A methionine sits in the middle of this binding site, on a short helix that also carries two more methionines and an isoleucine. Together they form a greasy patch, with an arginine on one flank and a lysine on the other. The target is a bacterial phosphocarrier protein of the HPr family, and the binder was a nanobody, numbered here sequentially along its chain rather than by an antibody scheme.

The target: MLKQSIEIINKLGLHARASNKFTQTASQFKSEVWVTKNGSRVNGKSIMGLMMLAAAKGTVIELETDGADEAEAMRALTDLINGYFGEGE

The starting nanobody: QVQLVESGGGLVQPGGSLRLSCAASGFTLDIYAMTWVRQAPGKGPEWIATIAEDGETFYADSTKGRFTISRDNAKNTLYLQMTSLKPEDTALYYCARFVRDPSGDKAKLYRGPGTQVTVSS

The two are predicted to dock like this:
Amino acid sequence: MLKQSIEIINKLGLHARASNKFTQTASQFKSEVWVTKNGSRVNGKSIMGLMMLAAAKGTVIELETDGADEAEAMRALTDLINGYFGEGE
Amino acid sequence: QVQLVESGGGLVQPGGSLRLSCAASGFTLDIYAMTWVRQAPGKGPEWIATIAEDGETFYADSTKGRFTISRDNAKNTLYLQMTSLKPEDTALYYCARFVRDPSGDKAKLYRGPGTQVTVSS
């Protein structure tokens, strides 16, 4: 199991498009993926869960990946976030 | 008062089609991301499709290619066109709006009561 804190840096945060990209990326891996904000922990493969977090730009979340491909999952998700979910801003 | 009311469900044979409607009142539909969710008996909620504020659409893998989310802004109504229906599509289908809580901790989920879809031979 890996845990890492990361800041949401894209302009719109975990809105519908970003949340969809997150869940599509997370679902490529067999590892469990969990996202925590302010004590609220949601399934990272659930777009409904991610949208419920309402993580705006500047929010620090905690990523957890747990499974055989947990390192690959963590890298893919952190790269996605640091790449602004592909939104250019 | 925000209200979402789903309709168009019913009994349909496998391979059939249905169009679900979600009439919104108390807010303008196209300024929010809108979502269809289904829940089968004894199962947790399953995300089906989302249409973003700008009209971009996203689909769950289980329904991709068979279901289409759309909206009619003049009627303030969200739709789910379902084709090639299977018995495993049997569920309560509801639409939902995510609204960020002004206190900032969580989005609020506002959903309608749902419309039942039953796919049976």

All structures and binding outcomes here were computed, not measured in the lab.

In the starting model, that central methionine, the target's Met48, lay against the binder's Val37, Trp47 and Phe98. The binder's CDR2 loop offered Asp54 and Glu56 to the target's Arg17, while CDR3 ran past the target's Met52 and Ala54 to reach Lys37.

The first step changed threonine 50 to proline and phenylalanine 58 to tyrosine, both in CDR2. Thr50 had grazed the target's Ala16, and Phe58 had rested on its Arg17 and Asn20. For this variant, predicted binding was worse. It had no reliable placement on the target, so contacts could not explain the loss, though proline may have disturbed the strand leading into the loop.

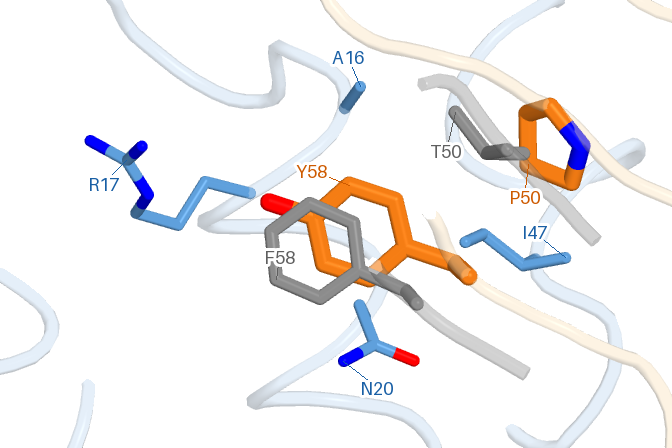
Threonine 50 to proline and phenylalanine 58 to tyrosine, with old side chains in gray, new ones in orange, and the target's Ala16, Arg17, Asn20 and Ile47 in blue. These views use one predicted model apiece and draw its polar contacts as dashes; some don't hold up in repeat predictions, and the text doesn't count them.

The second step changed alanine 33 to serine in CDR1 and arginine 100 to glutamate in CDR3. Ala33 had brushed the target's Ala16 and Met51, while Arg100 lay on its Ala54, near the like-charged Lys37. Probably, the pair left the binder holding just as tightly as the starting design. Ser33 only skimmed the target's Ala16 and Glu100 its Ala54, and the binder's Phe98 came away from the target's Met48. Lost packing may have offset any relief from charge repulsion.

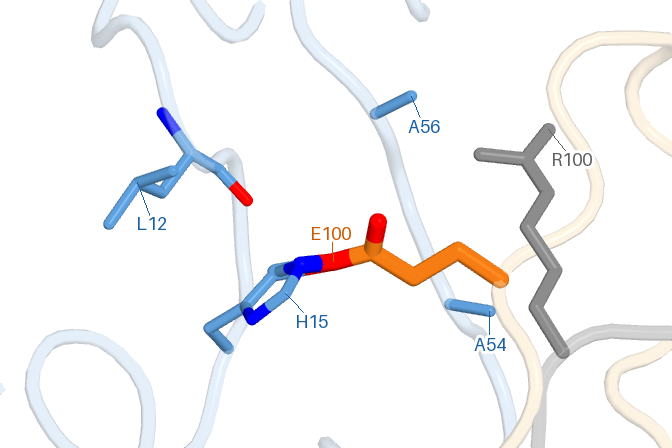
Arginine 100 to glutamate, beside the target's Leu12, His15, Ala54 and Ala56.

Next came glutamate 56 to aspartate and arginine 100 to tyrosine. Glu56 had leaned on the target's Arg17 and formed a salt bridge with it, and Arg100 had covered its Ala54. The binder bearing both was predicted to perform like the starting design. The shorter Asp56 kept the salt bridge and Tyr100 took over the arginine's packing, so the interface was much the same.

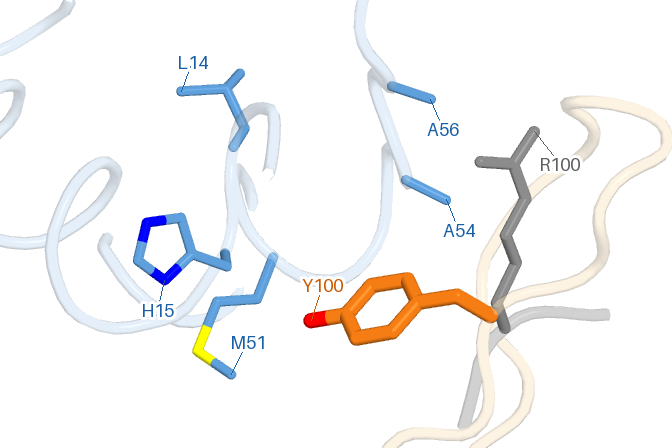
Arginine 100 to tyrosine, near the target's His15, Met51 and Ala54.

The fourth step changed phenylalanine 58 to tyrosine, over the target's Arg17 and Asn20, and aspartate 105 to glutamine, where CDR3 made a backbone hydrogen bond to the target's Lys37. Modelled in complex, the variant seemed no different as a binder, and the starting design stayed. Gln105 kept that bond. Tyr58 added contact with the target's Ala16, while the binder's Glu56 stopped packing against the target's Arg17, perhaps an even trade.

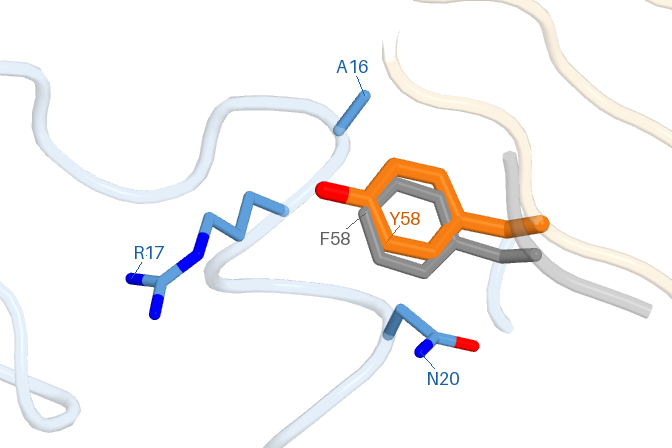
Phenylalanine 58 to tyrosine, with the target's Ala16, Arg17 and Asn20.

The fifth step changed threonine 57 to serine in CDR2 and alanine 107 to tyrosine in CDR3. Thr57 had no lasting contact, whereas Ala107 touched the target's Met52 and shared a backbone-to-backbone hydrogen bond with it. Adding these changes was expected to make binding tighter, and both were carried forward. Tyr107 kept the alanine's contacts and also reached the target's Ala54, and the binder's Lys106 gained a hydrogen bond to the target's Ser40. Ser57 stayed clear of the target, so the ring's extra coverage is a plausible reason, though neither change was tried alone.

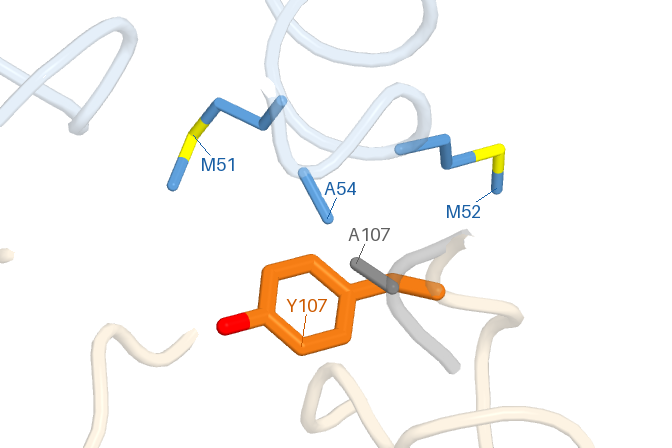
Alanine 107 to tyrosine, with the target's Met51, Met52 and Ala54.

On that new base came threonine 50 to isoleucine and arginine 100 to tyrosine. The old residues made only glancing contact, Thr50 with the target's Ala16 and Arg100 with its Ala54. The computed result was a gain in binding over the best design so far, and both were kept. Ile50 nestled against the target's Ile47, Met48 and Met51, and Tyr100 settled on its Ala54. Replacing a hydroxyl with more hydrocarbon should suit this greasy helix. Tyr100 had brought no gain in the third step, which points toward Ile50, but its partner change and background differed there.

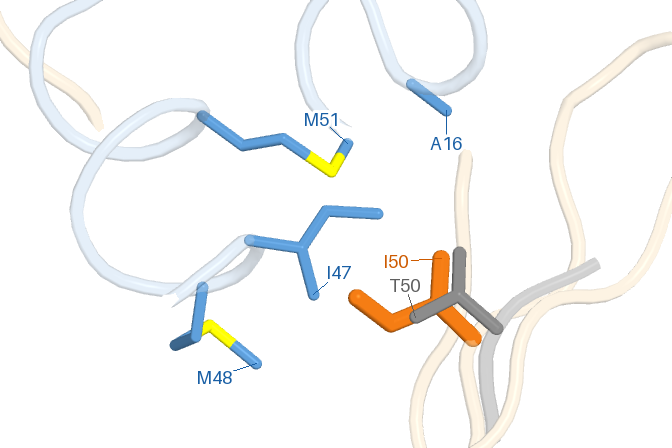
Threonine 50 to isoleucine, facing the target's Ala16, Ile47, Met48 and Met51.

The seventh step changed threonine 35 to arginine in CDR1 and tyrosine 107 to isoleucine. Thr35 had sat against the target's Met48, and Tyr107 across its Met52 and Ala54. For this variant, the modelled interface bound far worse, and no dependable complex emerged. A long, charged arginine would probably fit badly against methionine, and losing the ring may have added to the cost.

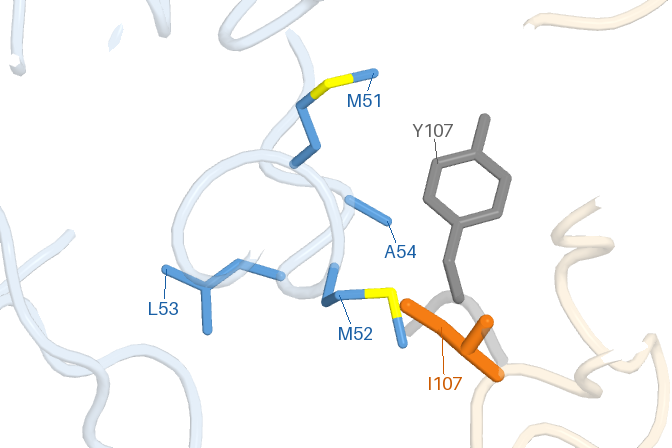
Tyrosine 107 to isoleucine, overlaid on the earlier design's pose beside the target's Met51, Met52, Leu53 and Ala54.

The eighth step changed isoleucine 31 to aspartate in CDR1 and lysine 108 to isoleucine in CDR3. Ile31 had no consistent contact, and Lys108 just reached the target's Met52. Probably, the two left the binder gripping more tightly, and they joined the best design so far. Asp31 remained off the target and Ile108 touched it as lightly as the lysine had, so the contacts did not explain this gain.

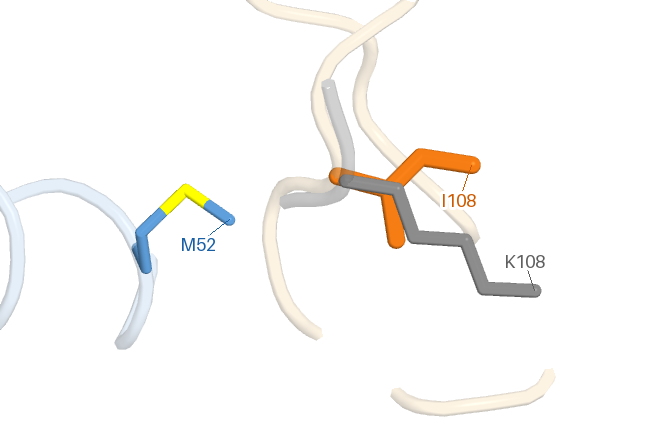
Lysine 108 to isoleucine, next to the target's Met52.

Then came aspartate 105 to glutamate and tyrosine 107 to alanine. By now Asp105 had a salt bridge to the target's Lys37 and a hydrogen bond to its Asn38, besides the backbone bond, while Tyr107 spanned the target's Met52 and Ala54. In the prediction, this binder fell far short of the best design so far. Both backbone bonds survived, but Glu105 lost the other two polar links and Ala107 no longer reached the target's Ala54. Side-chain length seemed to matter, since glutamate had the same charge yet missed aspartate's partners.

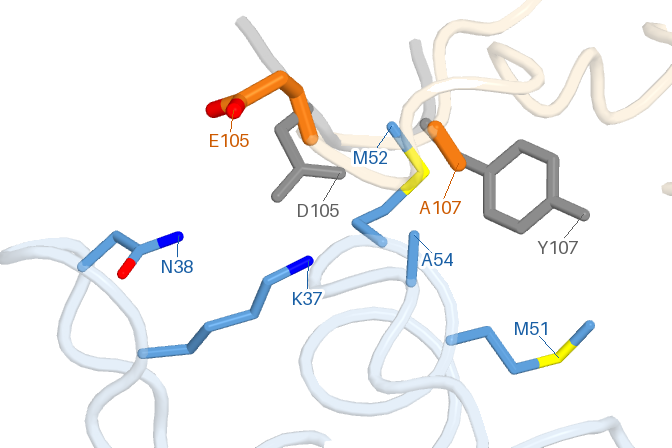
Aspartate 105 to glutamate and tyrosine 107 to alanine, with the target's Lys37, Asn38, Met52 and Ala54.

The tenth step changed alanine 52 to leucine and phenylalanine 58 to tyrosine in CDR2. The binder's Ala52 had grazed the target's Ala16, and Phe58 now lay across the target's Ala16, Arg17, Asn20 and Ile47. Modelled with the target, the variant seemed a much weaker binder. Leu52 pressed on the target's Ala16, but Tyr58 kept only its Asn20 and Ile47. The target's Ile47 also lost the binder's Ile50, and its Asn38 lost the bond from Asp105. Since Tyr58 was tolerated in the fourth step, the bulkier leucine may have wedged the surfaces apart.

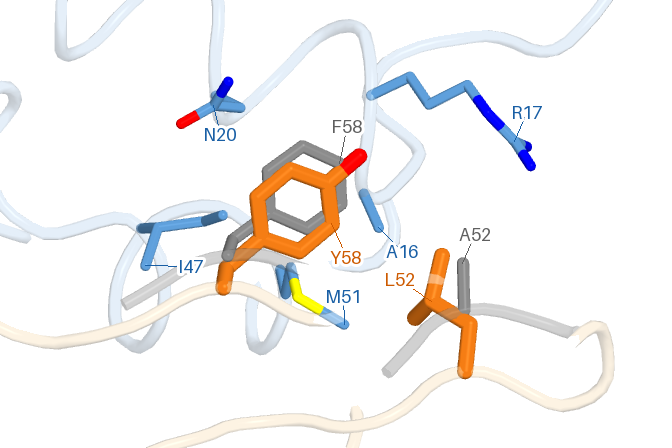
Alanine 52 to leucine and phenylalanine 58 to tyrosine, with the target's Ala16, Arg17, Asn20 and Ile47.

The eleventh step changed isoleucine 50 to tryptophan and lysine 106 to glutamate. Ile50 had fitted against the target's Ile47, Met48 and Met51, while Lys106 skimmed its Ser40, Met52, Leu53 and Ala54. Adding the pair was expected to make binding far weaker, and the binder could not be placed with confidence. Tryptophan is hydrophobic but may have been too large for this space, and the charge reversal could also have hurt.

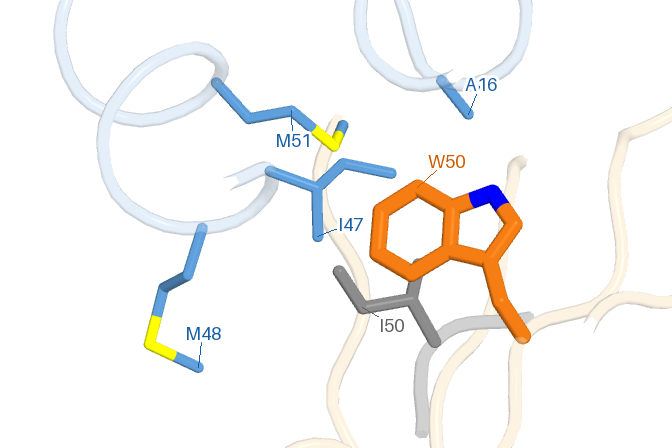
Isoleucine 50 to tryptophan, with the target's Ala16, Ile47, Met48 and Met51.

The twelfth step changed tyrosine 100 to leucine and tyrosine 107 to tryptophan. Both tyrosines had rested on the target's Ala54, and Tyr107 on its Met52 too. The result was a large loss in computed binding. Trp107 retained the tyrosine's contacts, but Leu100 hardly reached the target's Ala54, and the binder's Leu109 slipped off the target's Met48. These shifts seemed modest for such a loss, and may explain only part of it.

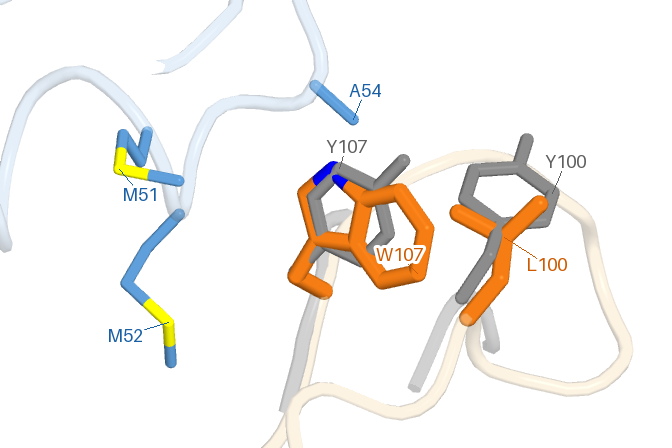
Tyrosine 100 to leucine and tyrosine 107 to tryptophan, around the target's Met51, Met52 and Ala54.

The next step paired threonine 35 to arginine, against the target's Met48, with phenylalanine 58 to isoleucine, where the ring bridged the target's Arg17 helix and Ile47. For this variant, predicted binding was far worse, with no trustworthy arrangement to inspect. Both designs carrying Arg35 ended this way, consistent with a bulky charge being unwelcome there, although each also gave up an aromatic ring.

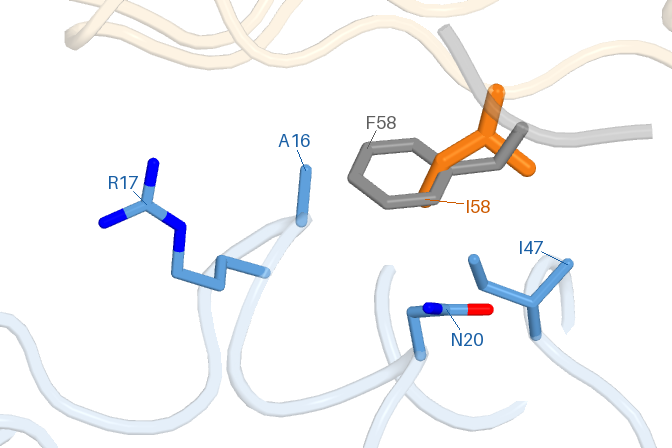
Phenylalanine 58 to isoleucine, with the target's Ala16, Arg17, Asn20 and Ile47.

The fourteenth step changed tyrosine 107 to alanine and leucine 109 to glutamate in CDR3. Tyr107 had covered the target's Met52 and Ala54, and Leu109 its Met48 and Met52. Probably, this left the binder holding far less tightly. The complex was too uncertain to read, but removing a ring while setting an acid against methionines would be expected to spoil hydrophobic packing.

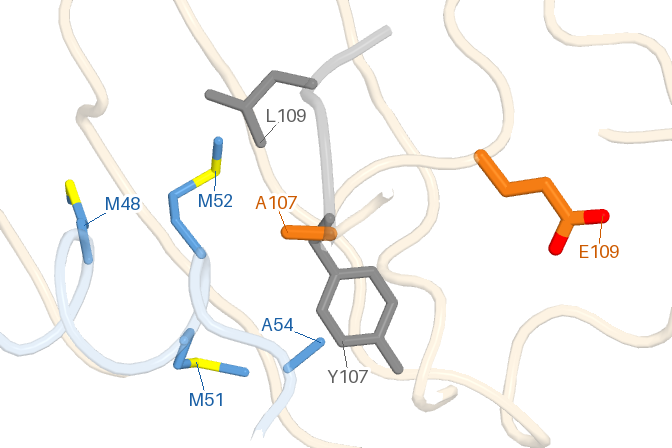
Tyrosine 107 to alanine and leucine 109 to glutamate, with the target's Met48, Met51, Met52 and Ala54.

The fifteenth step changed isoleucine 50 to glutamate, opposite the target's Ile47, Met48 and Met51, and lysine 106 to serine, in light contact around the target's Ser40 and Leu53. The binder bearing these was predicted to trail the best design so far by a wide margin, and it found no convincing fit. Burying a charge among hydrophobic side chains is costly and offers a likely reason, though the serine's share was unknown.

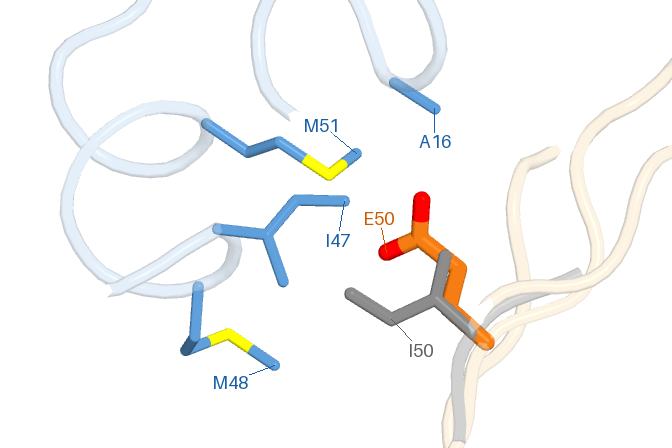
Isoleucine 50 to glutamate, overlaid on the earlier design's pose beside the target's Ala16, Ile47, Met48 and Met51.

The sixteenth step changed glutamate 56 to glutamine and phenylalanine 58 to threonine. Glu56 had formed a salt bridge with the target's Arg17, and Phe58 had covered its Ala16, Arg17, Asn20 and Ile47. Modelled in complex, the variant appeared a far weaker binder. Gln56 touched the arginine without pairing charges, and Thr58 reached only the target's Asn20 and Ile47. Together they probably loosened the hold on this flank.

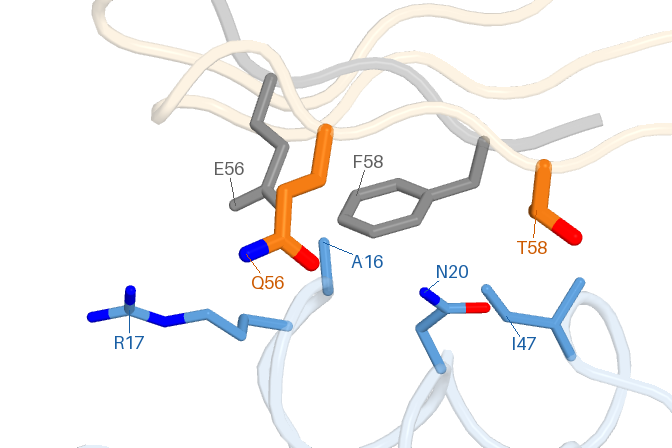
Glutamate 56 to glutamine and phenylalanine 58 to threonine, with the target's Ala16, Arg17, Asn20 and Ile47.

The best design overall came from the eighth step, and carried Asp31, Ile50, Ser57, Tyr100, Tyr107 and Ile108. It was predicted to bind far better than the start, with moderate confidence in its modelled interface.

Its sequence: QVQLVESGGGLVQPGGSLRLSCAASGFTLDDYAMTWVRQAPGKGPEWIAIIAEDGESFYADSTKGRFTISRDNAKNTLYLQMTSLKPEDTALYYCARFVYDPSGDKYILYRGPGTQVTVSS

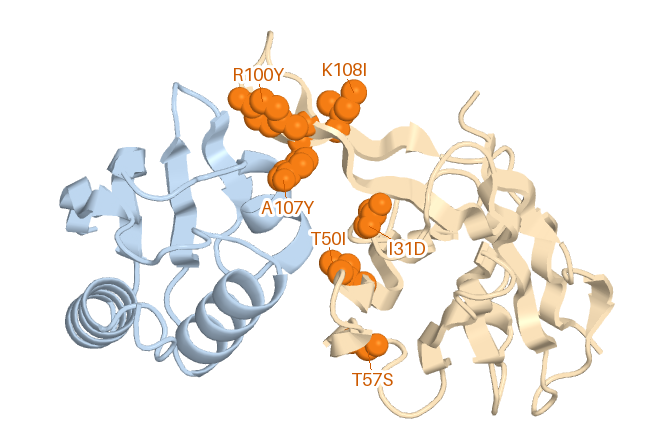
The whole final complex, with the target in pale blue, the binder in pale orange and the changed side chains as orange spheres.

For this target, the predictions favored a close hydrophobic cover over its Ile47, Met48, Met51 and Met52. The binder supplied that with Trp47, Ile50, Phe98 and Leu109, alongside a small, uncharged Thr35. They also favored tyrosines at binder positions 100 and 107 around the target's Ala54, and an aromatic ring at position 58. Acids belonged at the edges, with the binder's Asp54 and Glu56 facing the target's Arg17, and the short Asp105 facing its Lys37 and Asn38.

Because changes came in pairs, the warnings are inferences. The predictions disfavored charge at binder positions 35, 50 and 109, proline or tryptophan at 50, extra bulk at 52, and smaller replacements for the rings at 58 and 107.